Biochemist: The target is a DUF2325 domain-containing protein from Myxococcota, and the sequence shown may be only one domain of it. The binder is a nanobody, numbered straight along its chain. Here are the two sequences.
Target: MPPSKSAEPSTVLLLGGKGGLLRHYRDAVEEQGYKLRYFEKRLPSNQRRTLGKVALVVVMVNMMSHALLNQAREAADEGASVVYLKTASVSALRDALSRRA
Starting nanobody: QVQLVESGGGPVEAGGSLRLSCAASGRTSSVLVMAWFRQAPGKEREFLSVLLFVGDSTSIADSVKGRFTMSRDPAKITVYLQMNGLKPEDTAVYYCAAASIYEPGGNKRPSDYDDWGQGTQVTVSS

Co-folded model of the target and the binder:
């Protein structure tokens, strides 16, 4: 789903991964016109409503808890697209985002 | 690189059953999903089933639902395709494929997969 030209970009919700790569994850996401919301280990329930319009949930399974996997499934049930990645690499994230352009 | 080896194909009478196996080796830590496809003579590769190793979610093509079941070995990166009620129309080369990206409801195109096996022939006689 391509990003809209609206005043506020759609959100990519990234779950798992390596927190030390956050700047690189953000750069990759913003290059495609999205904004990033990132949670390494859990998405607190009080943060769920602050996400805005989530266009894509990216799940990096190597660093993932069962709680985050369940939250990814819930997002899919609510209509968000979900992509699972085996690795936490920035290049894997870029590839996944490029497939949707 | 991930090497995939299919086995379990062969001749079978209509109405019979076969269980195909696909064993992955090499850089199997990169494997998130494995899938079964088949290709009949003169046709394009047809998606049959995909399994996600996290949580063991499976999806199966409508054309074989109720007859084919995909499963995995709990201890190694190996998947199975149980094929029951075989028909002559099931005659094809059956391929195993692997990928590091999974999209629920997707992963049904051959281009979605990074690594492929050589295939195993299934021949169903009438």
């Amino acid at each position: 789903m391509p990003p809209s030209k609206s005043a506020e970009p759609s959100t990519v919700l990234l779950l798992g991964g390596k927190g030390g790569l956050l700047r690189h994850y953000r750069d990759a996401v913003e290059e495609q016109g999205y904004k990033l919301r990132y949670f390494e280990k859990r998405l607190p329930s009080n943060q769920r409503r602050t996400l805005g319009k989530v266009a894509l949930v990216v799940v990096m399974v190597n660093m993932m808890s069962h709680a985050l996997l369940n939250q990814a499934r819930e997002a899919a049930d609510e209509g968000a697209s979900v992509v699972y990645l085996k690795t936490a690499s920035v290049s894997a994230l870029r590839d996944a985002l490029s497939r949707r352009a | 690189q991930v090497q995939l080896v299919e086995s379990g194909g062969g001749p079978v009478e209509a109405g019979g059953s076969l269980r195909l196996s696909c064993a992955a080796s090499g850089r199997t830590s990169s494997v998130l999903v494995m899938a079964w496809f088949r290709q009949a003579p003169g046709k394009e590769r047809e998606f049959l089933s995909v399994l996600l190793f996290v949580g063991d979610s499976t999806s199966i093509a409508d054309s074989v639902k109720g007859r084919f079941t995909m499963s995995r070995d709990p201890a190694k990166i190996t998947v199975y395709l149980q094929m029951n009620g075989l028909k002559p129309e099931d005659t094809a080369v059956y391929y195993c494929a692997a990928a590091s990206i999974y999209e629920p409801g997707g992963n049904k195109r051959p281009s979605d997969y990074d690594d492929w096996g050589q295939g195993t022939q299934v021949t169903v006689s009438s």
Where does the nanobody sit?

Structural biologist: On an exposed target strand, Val82 to Leu85, and its surroundings: Val61 and Lys86 in loops, and Leu69, Arg99 and Arg100 in helices. The surface is mostly greasy, with positive charge along one side. CDR3 does much of the work. The backbones of Ser100 and Tyr102 hydrogen-bond with target Lys86 and Tyr84, Ile101 and Pro104 add nonpolar contacts, and Glu103 pairs with Arg100. Leu32 in CDR1 covers Val61, Tyr84, Leu85 and Lys86, while Val54 in CDR2 reaches Val61 and Leu69. All of this comes from modelled structures, so every effect on binding we discuss is a prediction, not a measurement.

Biochemist: Start in CDR1, with Ser30 to Tyr. The serine only grazes target Lys86. What does a large aromatic do there?

Structural biologist: The variant ranks level with the parent sequence, so the parent stays. Tyr30 now rests against target Thr87, but the salt bridge between binder Glu103 and target Arg100 is missing from the model. A new contact offset by a lost one would fit the result, though the contacts alone can't prove it.

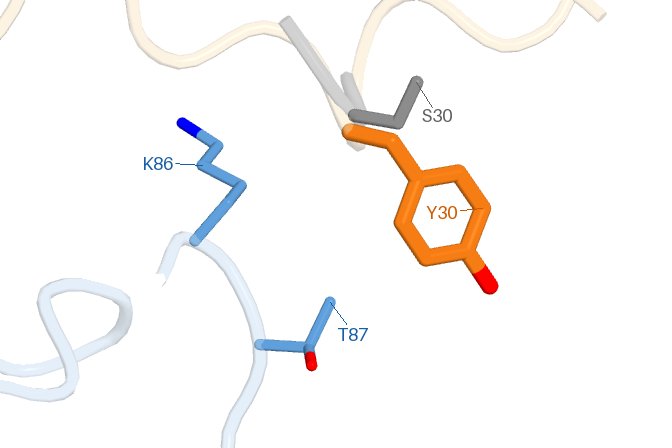
Ser30 to Tyr in close-up, with the old side chain in gray, the new one in orange, and target residues Lys86 and Thr87 in blue. Here and below, any dashes link polar atoms that lie close in one sampled model; the text follows the consensus of the predictions, so the two can differ.

Biochemist: Same position, same parent: Ser30 to Asp. That puts a negative charge near Lys86.

Structural biologist: This variant also ranks about even, and the serine is kept. The model doesn't place the complex reliably, so we can't tell whether Asp30 ever meets the lysine. Opposite charges should attract, but no gain shows in the ranking.

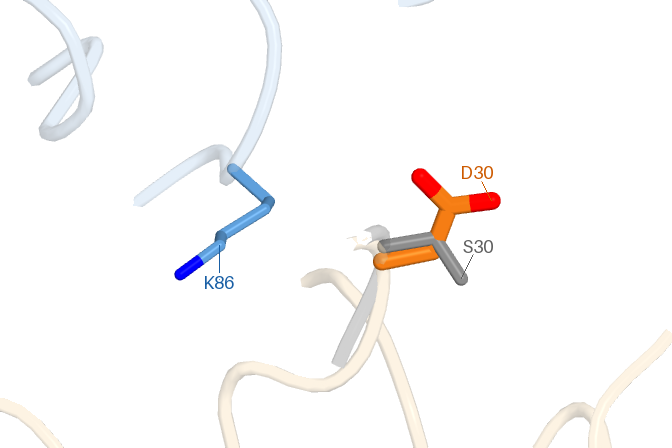
Ser30 to Asp in close-up, with target residue Lys86.

Biochemist: Move to CDR2 and Gly55 to Leu. The glycine has no side chain and makes no steady contact with the target.

Structural biologist: This variant ranks higher, and it becomes the new parent sequence. Leu55 lies against target Tyr84. The likely reason is simple: a nonpolar side chain now covers a surface that glycine left bare.

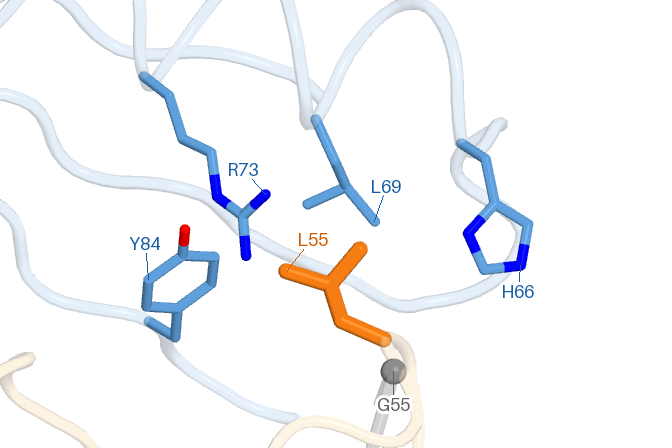
Gly55 to Leu in close-up, with target residues His66, Leu69, Arg73 and Tyr84.

Biochemist: With Leu55 in place, return to CDR1 for Val31 to Ile. The valine makes only slight contact with target Lys86.

Structural biologist: No real change in rank, so Val31 stays. Ile31 makes the same slight contact with Lys86. The mutation adds a little nonpolar bulk, but apparently not where the target can use it.

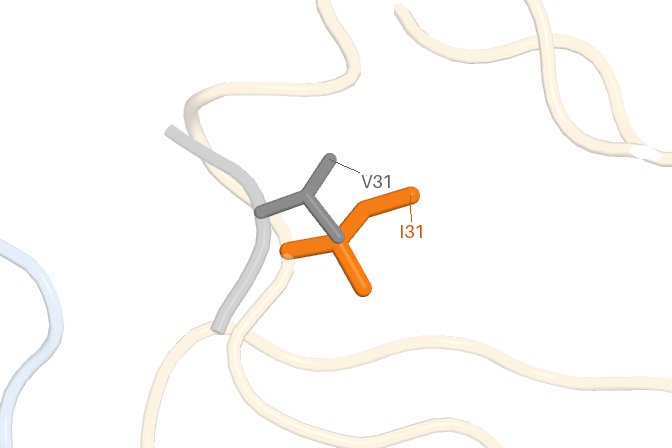
Val31 to Ile in close-up, with no target residue near enough to be drawn.

Biochemist: Now the middle of CDR3, Tyr102 to Gly. The tyrosine does two things: its backbone hydrogen-bonds with target Tyr84, and its side chain packs against that same residue.

Structural biologist: The variant ranks lower, and Tyr102 is retained. Gly102 keeps the backbone hydrogen bond but has no side chain to pack. Elsewhere, Val54 picks up a contact with Tyr84, and the backbone of Asp112 hydrogen-bonds to Arg99. Those gains don't make up the difference, which suggests that the tyrosine side chain matters in its own right.

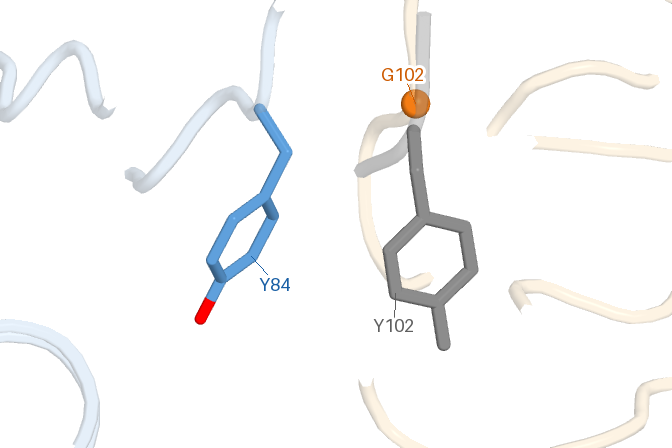
Tyr102 to Gly in close-up, with target residue Tyr84.

Biochemist: Back to CDR2, then: Val54 to Leu. The valine packs against target Val61 and Leu69, and leucine is just as nonpolar, only larger.

Structural biologist: It ranks far lower, so the valine remains. The modelled complex is no longer placed with confidence, which leaves no new contacts to interpret. One possibility is that the extra bulk doesn't fit here.

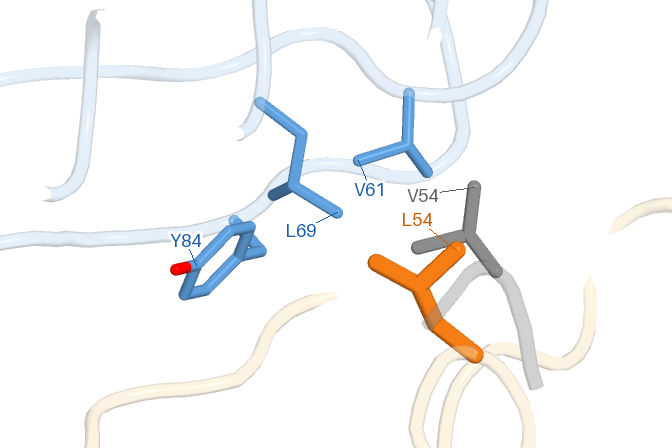
Val54 to Leu in close-up, with target residues Val61, Leu69 and Tyr84.

Biochemist: And Val54 to His, which swaps that nonpolar side chain for a larger, polar ring?

Structural biologist: This one ranks lower as well, though the drop is smaller than with leucine, and Val54 is kept again. His54 still touches Val61 and Leu69 and adds Lys86, so the loss isn't for want of contacts. Histidine is both bigger and more polar than valine, and either could be a poor match for this nonpolar spot.

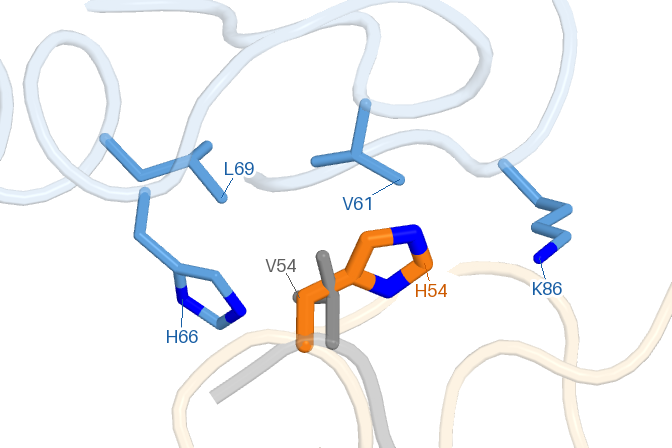
Val54 to His in close-up, with target residues Val61, His66, Leu69 and Lys86.

Biochemist: Next door, Leu55 to Ile revisits the residue that entered earlier. Leu55 packs against target Tyr84, and isoleucine has the same number of carbons in a different arrangement.

Structural biologist: The variant ranks lower, and Leu55 stays in the parent. Ile55 lies against target Arg73 rather than Tyr84. Since the two side chains are equally nonpolar, shape is the likelier cause: the branching of isoleucine may not suit the contact with Tyr84.

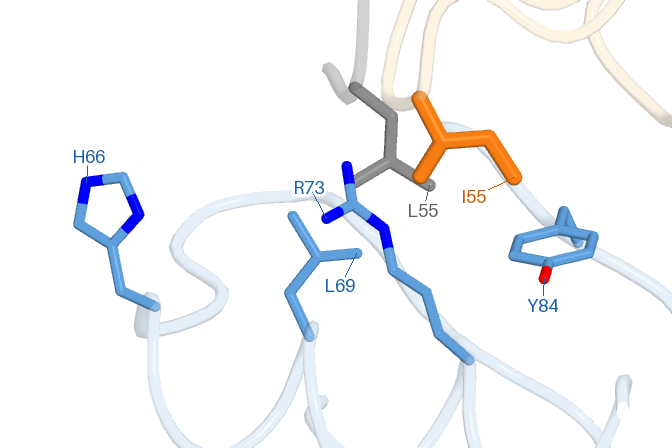
Leu55 to Ile in close-up, with target residues His66, Leu69, Arg73 and Tyr84.

Biochemist: Ser30 once more, this time to Arg. The serine's contact with target Lys86 is marginal, and arginine brings a long, positively charged side chain.

Structural biologist: It ranks on a par with the parent, which is left unchanged. Arg30 has the same marginal contact with Lys86. Two positive charges shouldn't attract, yet there is no visible penalty, perhaps because the side chain engages the target so little.

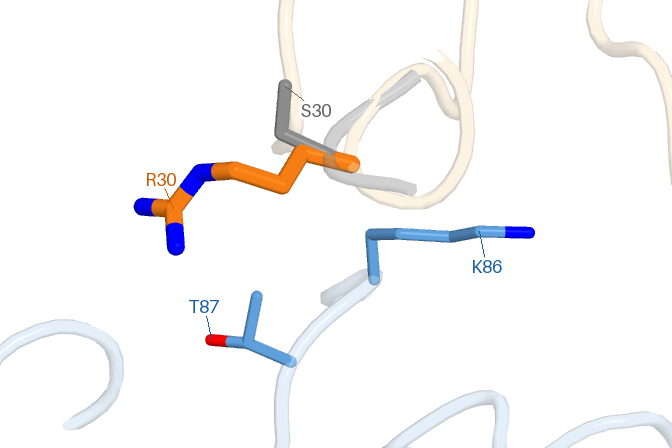
Ser30 to Arg in close-up, with target residues Lys86 and Thr87.

Biochemist: Then Tyr102 to Val. The tyrosine offers its backbone hydrogen bond and its ring to target Tyr84. Valine keeps a nonpolar side chain but gives up the aromatic.

Structural biologist: This variant ranks far lower, so Tyr102 stays. No reliable placement comes out of the model, and the fate of the hydrogen bond is unknown. Losing the large aromatic side chain is the plausible cause, in line with the glycine variant. Why valine falls further than glycine is not something the contacts explain.

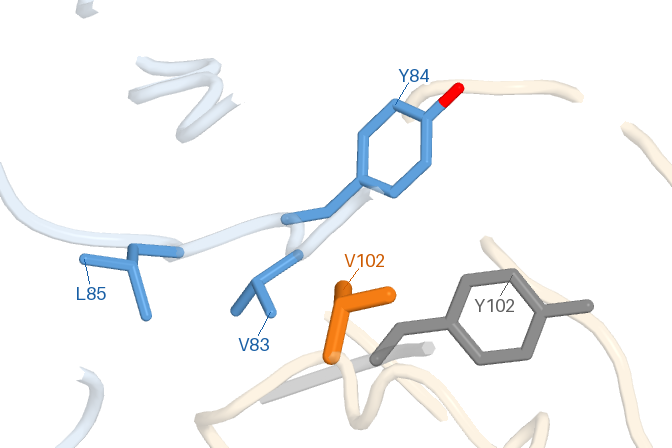
Tyr102 to Val in close-up, the variant laid onto the earlier design's pose, with target residues Val83, Tyr84 and Leu85.

Biochemist: One residue earlier in CDR3, Ile101 to Tyr. In the current parent, the isoleucine packs against target Leu85.

Structural biologist: The variant ranks higher and becomes the parent sequence. Tyr101 reaches Val83, Leu85, Ala96 and Arg99, while Pro104 loses its contact with Val82. A bigger aromatic side chain probably covers more of this mixed surface, where nonpolar residues sit beside an arginine.

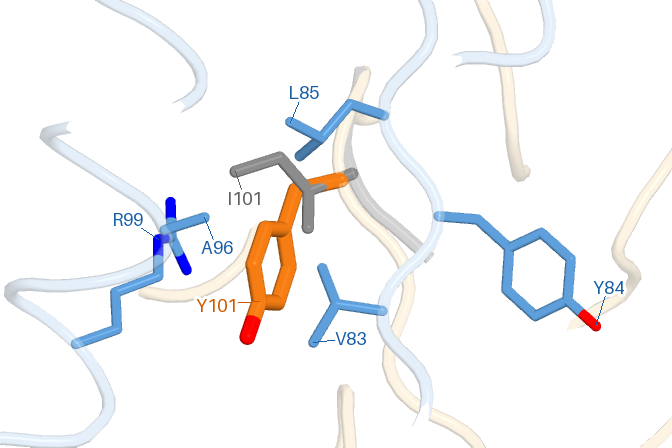
Ile101 to Tyr in close-up, with target residues Val83, Tyr84, Leu85, Ala96 and Arg99.

Biochemist: With Tyr101 carried forward, take Pro104 to Val. The proline, further along CDR3, now packs only against target Tyr84.

Structural biologist: It ranks higher, and Val104 joins the parent. The valine packs against Ala76, Val82 and Tyr84, and its backbone hydrogen-bonds with Val82. Proline's ring ties up its backbone nitrogen, so a residue without that restriction may pair more readily with the strand.

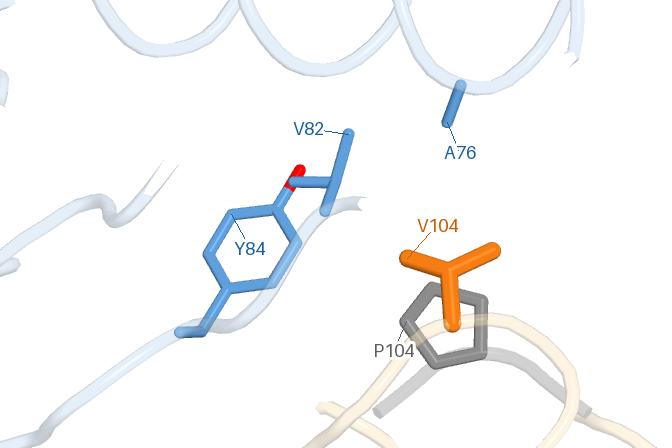
Pro104 to Val in close-up, with target residues Ala76, Val82 and Tyr84.

Biochemist: Near the end of CDR3, Asp112 to Leu. In this parent the aspartate forms a salt bridge with target Arg99.

Structural biologist: That variant ranks lower, so the aspartate is kept. Leu112 still packs against Arg99, but it carries no charge. Contact without charge pairing seems to be a poor exchange beside an arginine.

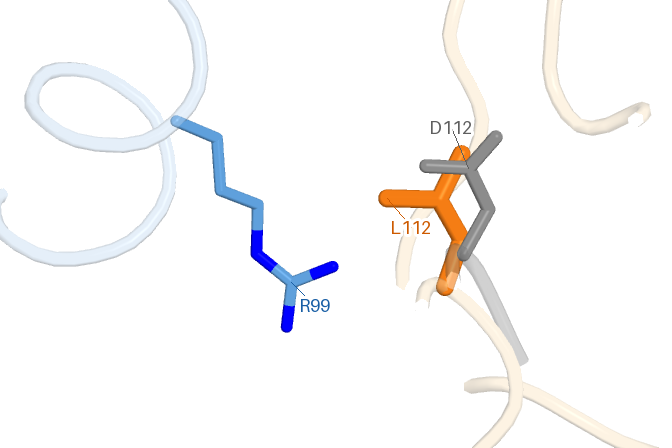
Asp112 to Leu in close-up, with target residue Arg99.

Biochemist: Tyr101 to Val tests the newer tyrosine, which touches target Val83, Leu85, Ala96 and Arg99.

Structural biologist: The variant ranks lower, and Tyr101 remains. Val101 holds on to Leu85 alone, and the salt bridge between Asp112 and Arg99 disappears too. The smaller side chain likely covers too little, though the model can't separate that loss from the loss of the salt bridge.

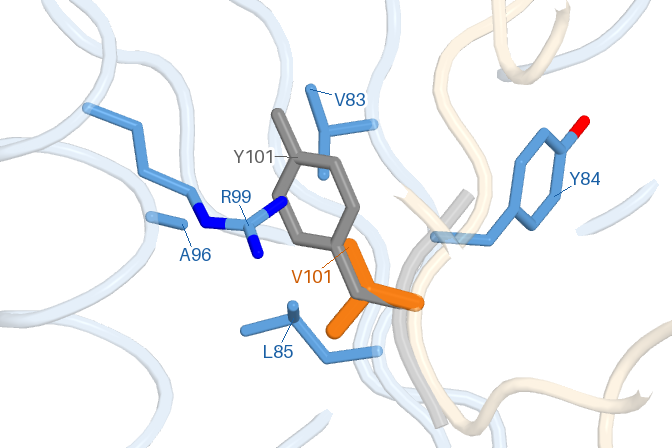
Tyr101 to Val in close-up, with target residues Val83, Tyr84, Leu85, Ala96 and Arg99.

Biochemist: Beside Asp112 is Ser111, with only a glancing contact to target Arg99. What about Ser111 to Thr?

Structural biologist: The ranking hardly moves, and Ser111 stays. Thr111 has the same glancing contact with Arg99. One more methyl group on a residue at the margin would be expected to matter little.

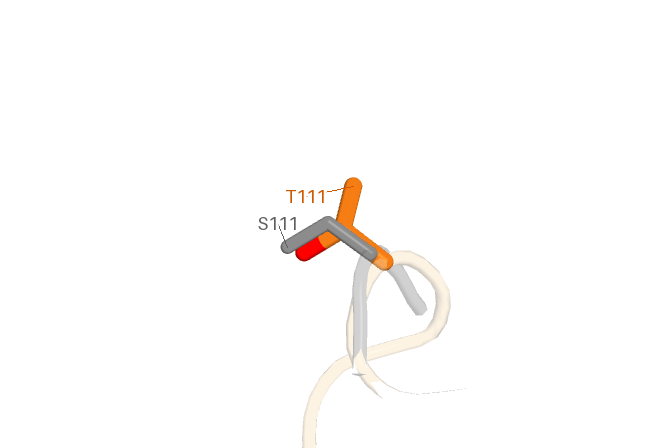
Ser111 to Thr in close-up, with no target residue near enough to be drawn.

Biochemist: Tyr102 to Val again, but now in a parent that has Leu55, Tyr101 and Val104. Tyr102 still gives target Tyr84 both a backbone hydrogen bond and side-chain packing.

Structural biologist: It ranks far lower here too, and the parent stands. Once more the complex has no dependable placement, so there are no contacts to compare. The improved surroundings don't rescue valine, which again suggests that this position needs its aromatic side chain.

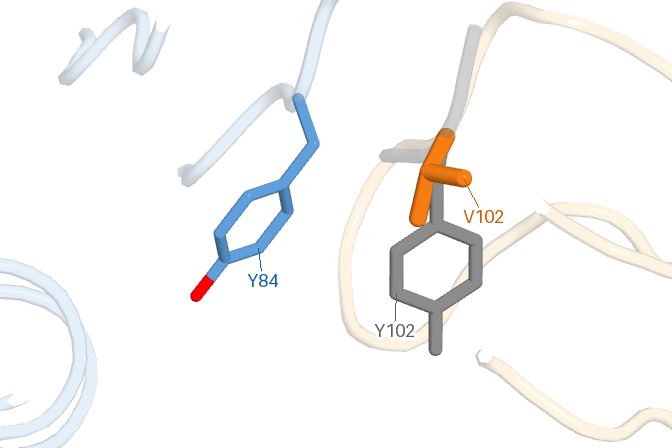
Tyr102 to Val in close-up in the later parent, with target residue Tyr84.

Biochemist: Which sequence ends up on top?

Structural biologist: The parent that took on Val104. It differs from the starting nanobody by three mutations, Gly55 to Leu, Ile101 to Tyr and Pro104 to Val, and it ranks far higher than the start, with a confidently predicted interface.
Final nanobody: QVQLVESGGGPVEAGGSLRLSCAASGRTSSVLVMAWFRQAPGKEREFLSVLLFVLDSTSIADSVKGRFTMSRDPAKITVYLQMNGLKPEDTAVYYCAAASYYEVGGNKRPSDYDDWGQGTQVTVSS

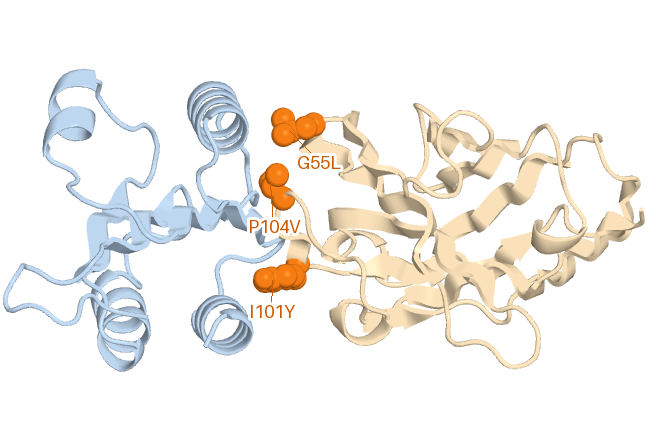
The whole final complex, with the target in pale blue, the nanobody in pale orange, and the side chains that differ from the start as orange spheres.

Biochemist: So what does this target want from a binder?

Structural biologist: The predictions favor a CDR3 that runs along the strand from Val82 to Leu85, with backbone hydrogen bonds to Val82, Tyr84 and Lys86. Position 102 needs its tyrosine against Tyr84, since neither glycine nor valine replaces it. Position 101 also favors tyrosine, which ranks above both isoleucine and valine. At 104, valine is preferred to proline, the only alternative tried.

Biochemist: And in CDR2?

Structural biologist: Keep Val54 small and nonpolar, facing Val61 and Leu69; leucine and histidine both rank lower. At 55, leucine suits Tyr84 better than glycine or isoleucine, so shape counts as well as greasiness.

Biochemist: What about charge?

Structural biologist: Near the arginines, favor acids. Asp112 opposite Arg99 ranks above leucine. Glu103 opposite Arg100 looks sensible by the same logic, but no mutation tests it directly. Leu32 likewise makes broad contacts that remain untested.

Biochemist: And what should a designer avoid?

Structural biologist: Avoid extra bulk at 54, loss of the aromatic at 101 or 102, and loss of the charge at 112. Expect little from the edges: every mutation tried at 30, 31 and 111 leaves the ranking about where it was. Whether any of these nanobodies truly binds is still an open question for experiment.